The target is a predicted peroxiredoxin from Hyphomicrobiales.

Target sequence: MHFAISATYGPTDPTRAMLPFIFATSAVQSGDSVTLMLFADAVFTAIEGVGAKLVPVGPPNRYEEIAAHPNVTLMVCKPCVEARGLAASALDKRVKLAGMNEFHAAAKQPDSRVVNF

Starting nanobody, numbered sequentially along the chain: QVQLVESGGGLVQAGGSLRLSCAASGSIDEIIRMGWYRQAPGKERELVAAIAEDGDGAYYADSVKGRFTISRDNAKNTVYLQMNSLKPEDTAVYYCAALLENEIGAYWGQGTQVTVSS

Structure prediction before any mutation:
């Protein structure tokens, strides 16, 4: 099964920012594949060095595990990055700059489920 | 399309070492990450180690840190897992996986059995 996960919360709400990564961890541990798209302020989590340093209240930080995972495609919304003045070079090298078309394609797969955070 | 072939599994006594290999062929220029997973009977599949295409930084599960080393030989398109100080708890089928830039989900090898006797 594939999970297309959208995330909109950034580092100013570290617990909500981490929840999509917690869901992704459960999915890949069950043998599922994941597309995780960071929209809006969630793009800030993908700045080099930022995601790994979040301190959520309750859940562990799963950023590094998920960003390294061979069954996860970590996407960052390119228009969201541009609107916020972020250089692509400032982002984690493991992310894919993408847009709504790429997320829609992932969500459209026959065995896909969509989860929004 | 990518094909992955694992080798190097086998039976070893606790405290011993094995080196797993995963040879990649096909559309290898599109690979952005490779990793090793393991699955013991009755347990969920676990990411053991992963390495990016450019070799920039390796990820290790806490259970294997300091004992296992992932490496890549770009000339041979091969990823290795050096497993030292093996324990009976490391007994599992080990799978190689590769993520390609423009595809959803990983490509998987057939798996290689590692058995660590006490």
């Amino acid at each position: 099964m594939h999970f297309a996960i959208s995330a909109t919360y950034g580092p100013t709400d570290p617990t909500r920012a981490m929840l999509p990564f917690i869901f992704a961890t459960s999915a890949v541990q069950s043998g599922d594949s994941v597309t995780l798209m960071l929209f809006a302020d969630a793009v800030f989590t993908a700045i080099e060095g930022v995601g790994a340093k979040l301190v959520p209240v309750g859940p562990p930080n799963r950023y590094e595990e998920i960003a390294a995972h061979p069954n996860v495609t970590l996407m960052v919304c390119k228009p969201c990055v541009e609107a916020r003045g972020l250089a692509a070079s400032a982002l984690d090298k493991r992310v894919k700059l993408a847009g709504m078309n790429e997320f829609h394609a992932a969500a459209k797969q026959p065995d896909s489920r969509v989860v929004n955070f | 399309q990518v094909q992955l072939v694992e080798s190097g599994g086998g039976l070893v006594q606790a405290g011993g070492s094995l080196r797993l290999s995963c040879a990649a062929s096909g559309s290898i220029d599109e690979i952005i990450r490779m990793g090793w997973y393991r699955q013991a009977p009755g347990k969920e599949r676990e990411l053991v180690a992963a390495i990016a295409e450019d070799g920039d930084g390796a990820y290790y599960a806490d259970s294997v840190k300091g004992r296992f080393t992932i490496s890549r030989d770009n000339a041979k398109n091969t990823v290795y897992l050096q497993m030292n100080s093996l324990k009976p708890e490391d007994t599992a089928v080990y799978y190689c996986a590769a993520l390609l830039e423009n595809e959803i989900g990983a490509y998987w090898g057939q798996g290689t059995q590692v058995t660590v006797s006490s």

All structures and binding effects here are computed rather than measured, so they may be mistaken.

## Round 1: Aromatics in CDR3

What happens when the binder's Leu99 goes to Phe and Asn102 to Tyr?

Prediction: The variant ranks lower than the starting design, which remains the baseline. Both mutations add rings to CDR3, but neither design can be placed reliably on the target, so contacts cannot explain the difference.

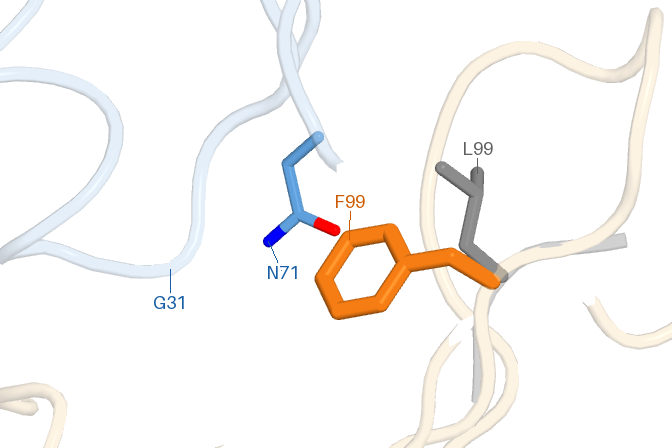
Leu99 to Phe near target Gly31 and Asn71, with the old binder overlaid on the new pose (old side chain gray, new orange, target blue). These views use one predicted model apiece and draw its polar contacts as dashes; some don't hold up in repeat predictions, and the text doesn't count them.

## Round 2: Positions 59 and 105

How does the binder fare with Tyr59 to Asn in CDR2 and Gly105 to Lys in CDR3?

Prediction: The pair is computed to be unfavorable. It removes a ring and puts a long, charged side chain at a flexible position. With no dependable binding geometry before or after, the cause is unclear.

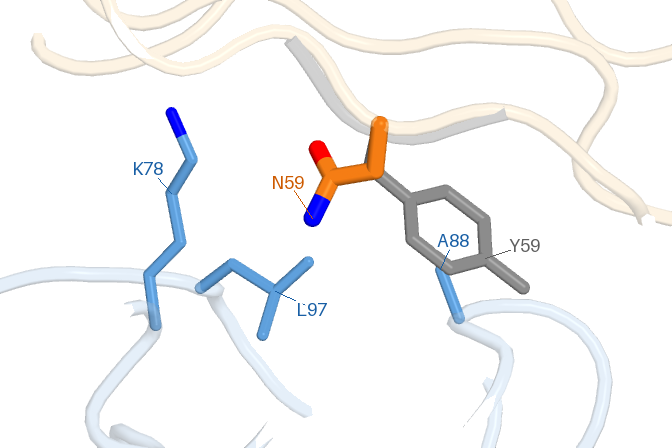
Tyr59 to Asn with target Lys78, Ala88 and Leu97, the old binder overlaid on the new pose.

## Round 3: One positive charge for another

Does a mutation as conservative as Arg33 to Lys, in the binder's CDR1, matter?

Prediction: Predicted affinity rises, and this becomes the baseline. The nanobody now has a well-defined placement, with Lys33 hydrogen bonding to the backbone of target Ala67, His69 and Val72 and resting against Ala68 and Pro70.

Here a target helix gives way to a loop, an arrangement that often leaves carbonyl oxygens exposed. Lysine's compact ammonium group probably fits among them better than arginine's broad, flat tip.

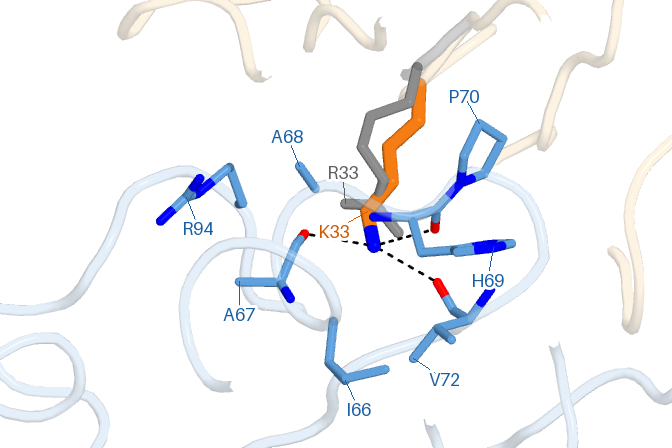
Arg33 to Lys beside target Ala67, Ala68, His69, Pro70 and Val72.

## Round 4: Two leucines

What about the binder's Tyr59 to Leu together with Ile104 to Leu in CDR3?

Prediction: Predicted affinity falls sharply. In the baseline, Tyr59 lies against the target helix at Glu64, Glu65 and Ala68, while Ile104 meets target His2, Ala106 and Gln109. The variant has no reliable placement, and this round cannot tell which mutation is responsible.

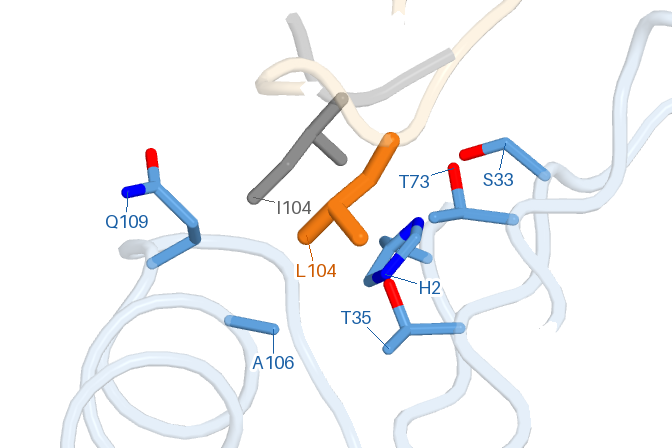
Ile104 to Leu, overlaid on the baseline pose near target His2, Ala106 and Gln109.

## Round 5: Lysine at 59

With target glutamates nearby, what does the binder's Tyr59 to Lys do?

Prediction: It is predicted to be severely damaging. Lysine could in principle pair with target Glu64 or Glu65, yet the binding geometry becomes uncertain. Tyrosine's broad ring seems to offer this helix a packing surface that a complementary charge cannot replace.

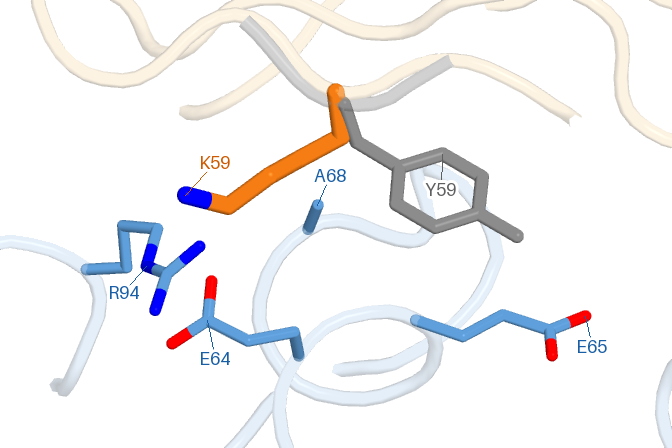
Tyr59 to Lys, overlaid on the baseline pose beside target Glu64, Glu65 and Ala68.

## Round 6: Tyrosine at 33

How does the binder respond to Lys33 to Tyr?

Prediction: It ranks far lower. Lysine's hydrogen bonds to the target backbone give way to a complex with no clear arrangement. Tyrosine can donate a hydrogen bond, but a neutral hydroxyl on a rigid ring is probably a poor match for clustered carbonyls.

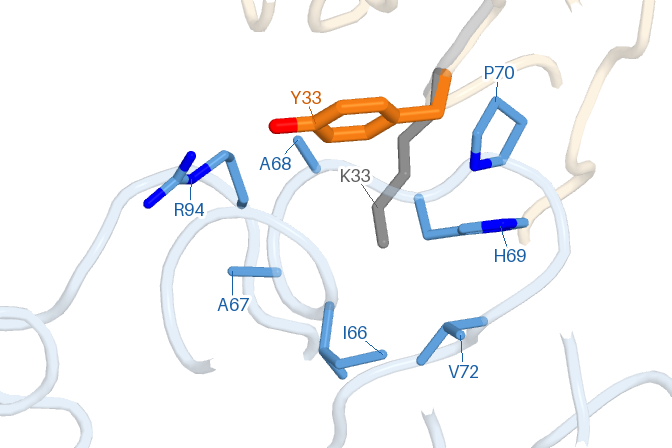
Lys33 to Tyr, overlaid on the baseline pose by target Ala67, His69 and Val72.

## Round 7: Phenylalanine at 52

What comes of enlarging a CDR2 side chain, with the binder's Ala52 to Phe?

Prediction: Predicted affinity is about unchanged, and the baseline keeps alanine. Both side chains lean on target Arg94. There appears to be room for a ring, but it finds no new partner.

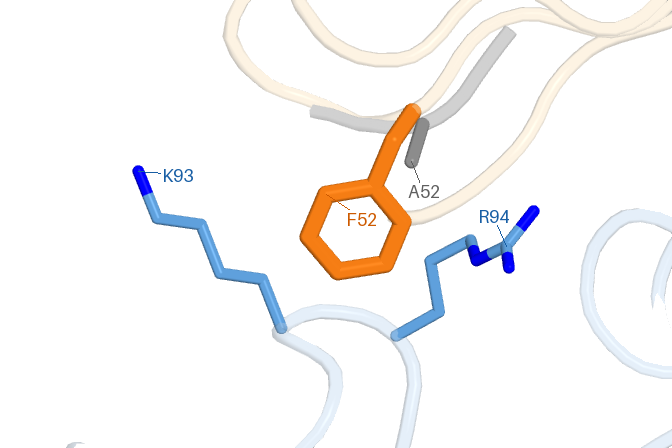
Ala52 to Phe next to target Lys93 and Arg94.

## Round 8: Leucine at 52

And what of Ala52 to Leu at the same binder position?

Prediction: It is predicted to be tolerated, ranking about level with the baseline, and is not kept. Leucine reaches target Lys93 as well as Arg94, and binder Asp56 gains a salt bridge to that lysine. Added contacts do not always improve a prediction.

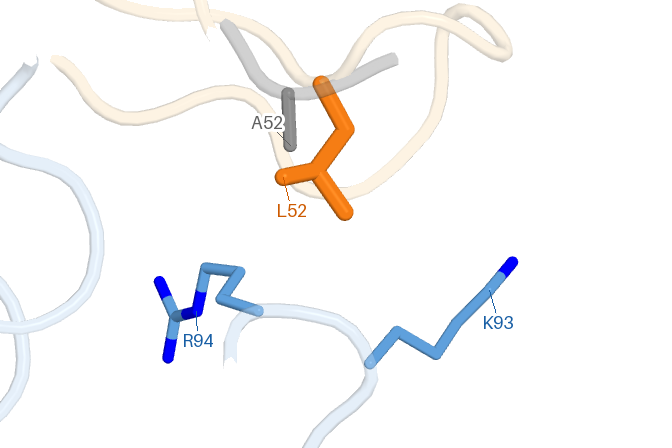
Ala52 to Leu next to target Lys93 and Arg94.

## Round 9: A longer amide

Does Asn102 to Gln in the binder's CDR3 make a difference?

Prediction: Predicted affinity decreases. Asn102 only grazes target Lys96, and glutamine holds no consistent contact with the target. The loss of so faint a contact does little to explain the result.

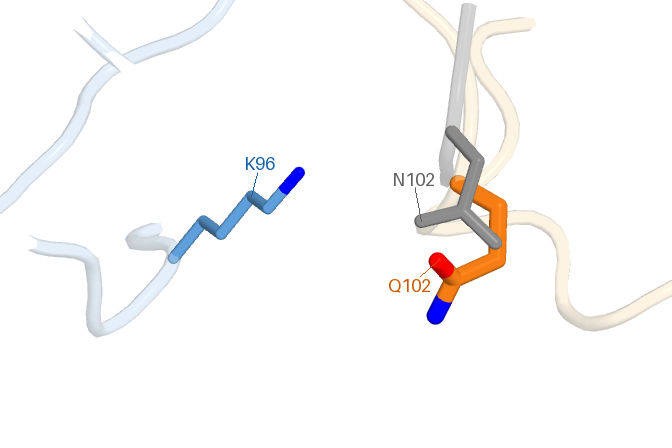
Asn102 to Gln with target Lys96.

## Round 10: Glutamine at 33

What if the binder takes a flexible, neutral side chain, with Lys33 to Gln?

Prediction: The mutation is computed to be strongly unfavorable. The nanobody no longer settles convincingly on the target. Glutamine can donate hydrogen bonds, but it may lack the reach and charge to engage the backbone of target Ala67, His69 and Val72.

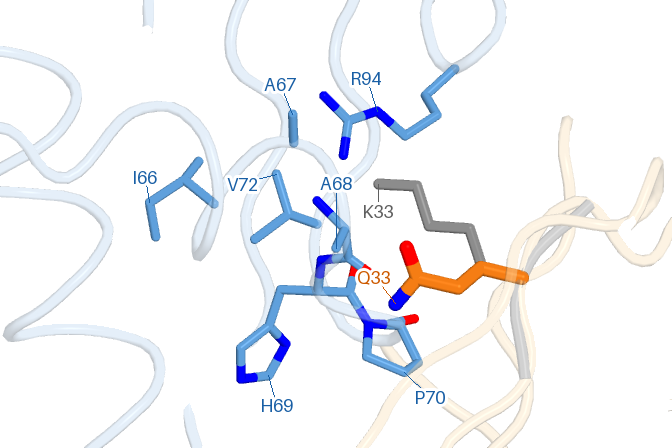
Lys33 to Gln, overlaid on the baseline pose by target Ala67, His69 and Val72.

## Round 11: Small changes across CDR3

How do the binder's Glu101 to Asp, Ile104 to Val and Ala106 to Ser work together?

Prediction: The combination ranks lower. Asp101 makes a salt bridge to target Lys96 in place of Glu101's backbone hydrogen bond, and Val104 keeps isoleucine's partners. Ser106 hydrogen bonds to target Asn71, as alanine's backbone does, and adds a bond to the backbone of target Pro70.

Meanwhile, binder Ala50 loses its contact with that proline. The new polar interactions may not repay the lost packing, though no single mutation can be blamed.

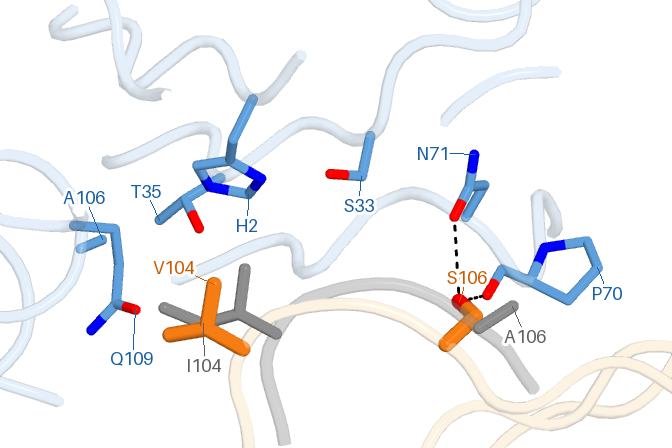
Binder Ile104 to Val and Ala106 to Ser among target His2, Pro70, Asn71, Ala106 and Gln109.

## Round 12: Positions 33 and 54

What follows from the binder's Lys33 to Phe plus Asp54 to Glu in CDR2?

Prediction: Predicted affinity falls steeply. No trustworthy placement remains. Asp54 only brushes target Lys93 in the baseline, whereas Lys33 makes hydrogen bonds that a phenyl ring cannot. Earlier rounds make position 33 the likelier cause, although the two are not separated here.

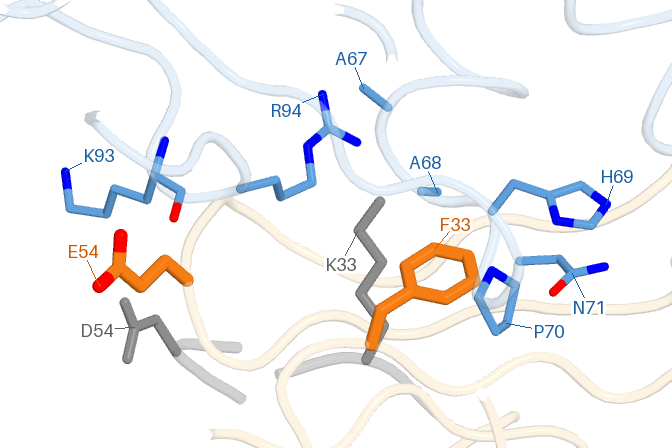
Lys33 to Phe and Asp54 to Glu, overlaid on the baseline pose near target Ala67, His69, Pro70 and Lys93.

## Round 13: Threonine at 101

What is the effect of the binder's Glu101 to Thr alone?

Prediction: It is computed to be unfavorable. The backbone hydrogen bond to target Lys96 survives, so the contacts give no explanation. One possibility is that a shorter side chain changes the shape CDR3 prefers.

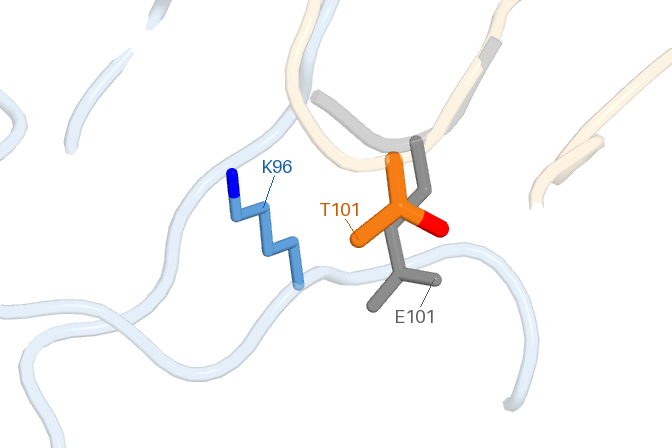
Glu101 to Thr beside target Lys96.

## Round 14: A mutation in each CDR

Where does the binder land with Asp29 to Ser, Ala52 to Phe and Ile104 to Leu?

Prediction: It ranks higher, and all three mutations enter the baseline. Position 29, in CDR1, has no lasting target contact either way. Phe52 still rests on target Arg94, and Leu104 on target His2, Ala106 and Gln109.

These unchanged partners do not account for the gain. Phe52 alone makes little difference in round 7, which points to the other mutations or to the combination.

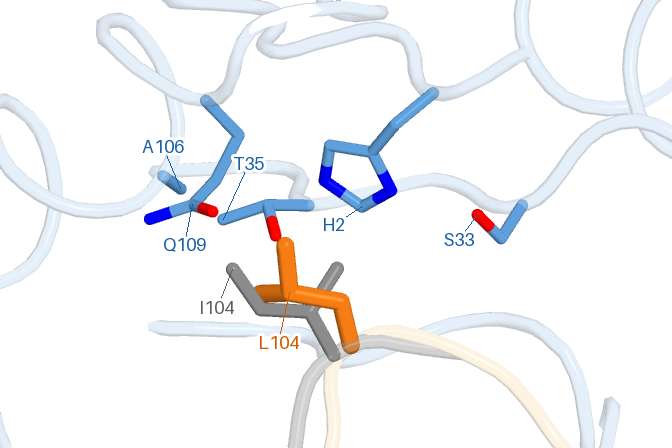
Ile104 to Leu against target His2, Ala106 and Gln109.

## Round 15: Arginine at 57

What happens with Gly57 to Arg in the binder's CDR2?

Prediction: Predicted affinity increases, and Arg57 is carried forward. Where glycine has no stable contact, arginine forms salt bridges with target Glu48 and Glu64 and lies against target Arg94. Binder Phe52 also picks up target Lys93.

Bringing two arginines together risks repulsion, but the neighboring acidic groups plausibly more than offset it.

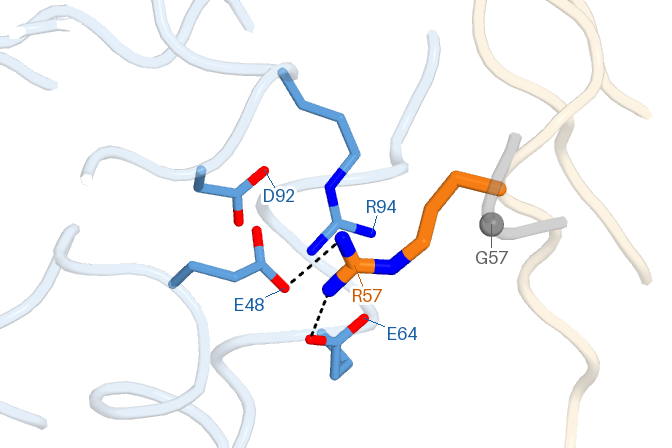
Gly57 to Arg among target Glu48, Glu64, Asp92 and Arg94.

## Round 16: Positions 34, 99 and 105

How does the binder take Met34 to Val in CDR1, with Leu99 to Lys and Gly105 to Pro in CDR3?

Prediction: The set is predicted to be highly damaging. In the baseline, Leu99 sits against target Pro70, Met34 skims the same proline, and Gly105 lightly touches target Ser33 and Asn71. The variant's placement is unresolved. A charge at a nonpolar contact, a stiffened loop or altered packing within the nanobody could each contribute.

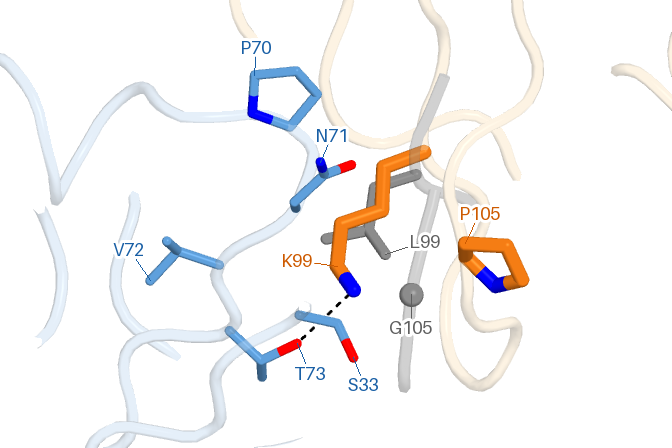
Leu99 to Lys and Gly105 to Pro near target Ser33, Pro70 and Asn71.

## Round 17: Leucine at 33

What does the binder's Lys33 to Leu do on the current baseline?

Prediction: Predicted affinity decreases greatly. The nanobody loses its defined position. Leucine might mimic lysine's hydrocarbon stem against target Ala68 and Pro70, but its side chain cannot hydrogen bond to the backbone, again suggesting that the ammonium tip matters.

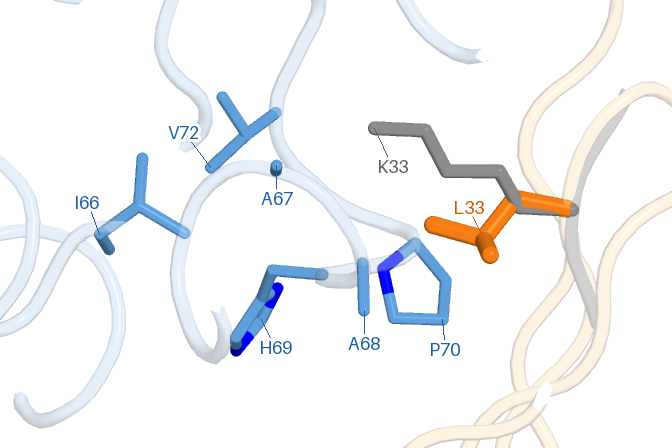
Lys33 to Leu, overlaid on the baseline pose by target Ala67, Ala68, His69, Pro70 and Val72.

## Round 18: Moving a negative charge

What results from Glu53 to Ile and Gly55 to Asp in the binder's CDR2?

Prediction: The pair is predicted to be advantageous and joins the baseline. Neither residue at 53 engages the target steadily, while Asp55 makes a glancing contact with target Lys93 that glycine lacks. A negative charge near that lysine may help, but the evidence is thin and neither mutation is tested alone.

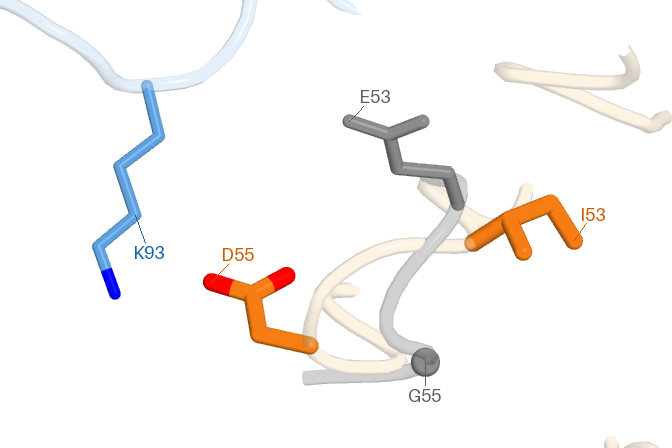
Glu53 to Ile and Gly55 to Asp with target Lys93.

## Round 19: Tryptophan at 102

How does a large ring fare in CDR3, with the binder's Asn102 to Trp?

Prediction: The variant ranks far lower. In the current baseline, Asn102 hydrogen bonds to target Lys96; with tryptophan, no credible binding geometry emerges. Since glutamine also ranks lower here, the position may need a short polar side chain.

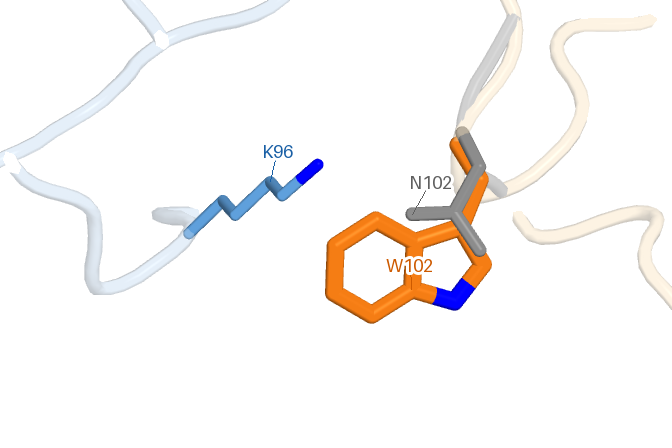
Asn102 to Trp, overlaid on the baseline pose near target Lys96.

## What this target wants

The best design comes from round 18. It ranks far higher than the start and has a confidently predicted interface. It carries Asp29 to Ser, Arg33 to Lys, Ala52 to Phe, Glu53 to Ile, Gly55 to Asp, Gly57 to Arg and Ile104 to Leu.

Final sequence: QVQLVESGGGLVQAGGSLRLSCAASGSISEIIKMGWYRQAPGKERELVAAIFIDDDRAYYADSVKGRFTISRDNAKNTVYLQMNSLKPEDTAVYYCAALLENELGAYWGQGTQVTVSS

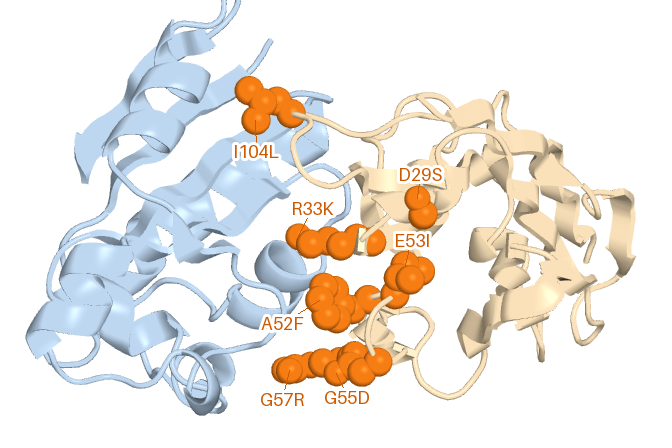
The final complex, with the target pale blue, the binder pale orange and side chains that differ from the start as orange spheres.

Above all, the predictions favor lysine at binder position 33, bonding to the target backbone at Ala67, His69 and Val72. Around it, binder Ala50 and Leu99 and framework residues Tyr37 and Leu47 supply nonpolar surface against target Pro70. Tyr37 also hydrogen bonds to target His69.

In CDR2, they favor Tyr59 against the target helix and Arg57, whose salt bridges in the final model reach target Glu48, Glu64 and Asp92. Binder position 52 is more permissive, accepting small or large nonpolar side chains beside target Arg94.

In CDR3, they favor keeping Glu101 and the short, polar Asn102 near target Lys96, with an aliphatic side chain at 104 against target His2, Ala106 and Gln109. The binder's own Ala106 adds a backbone hydrogen bond to target Asn71.

The predictions argue against replacing binder Lys33, even with arginine, giving up the ring at 59, or enlarging Asn102. They also caution against choosing a mutation just because it adds a salt bridge, since variants that gain one can rank higher, level or lower.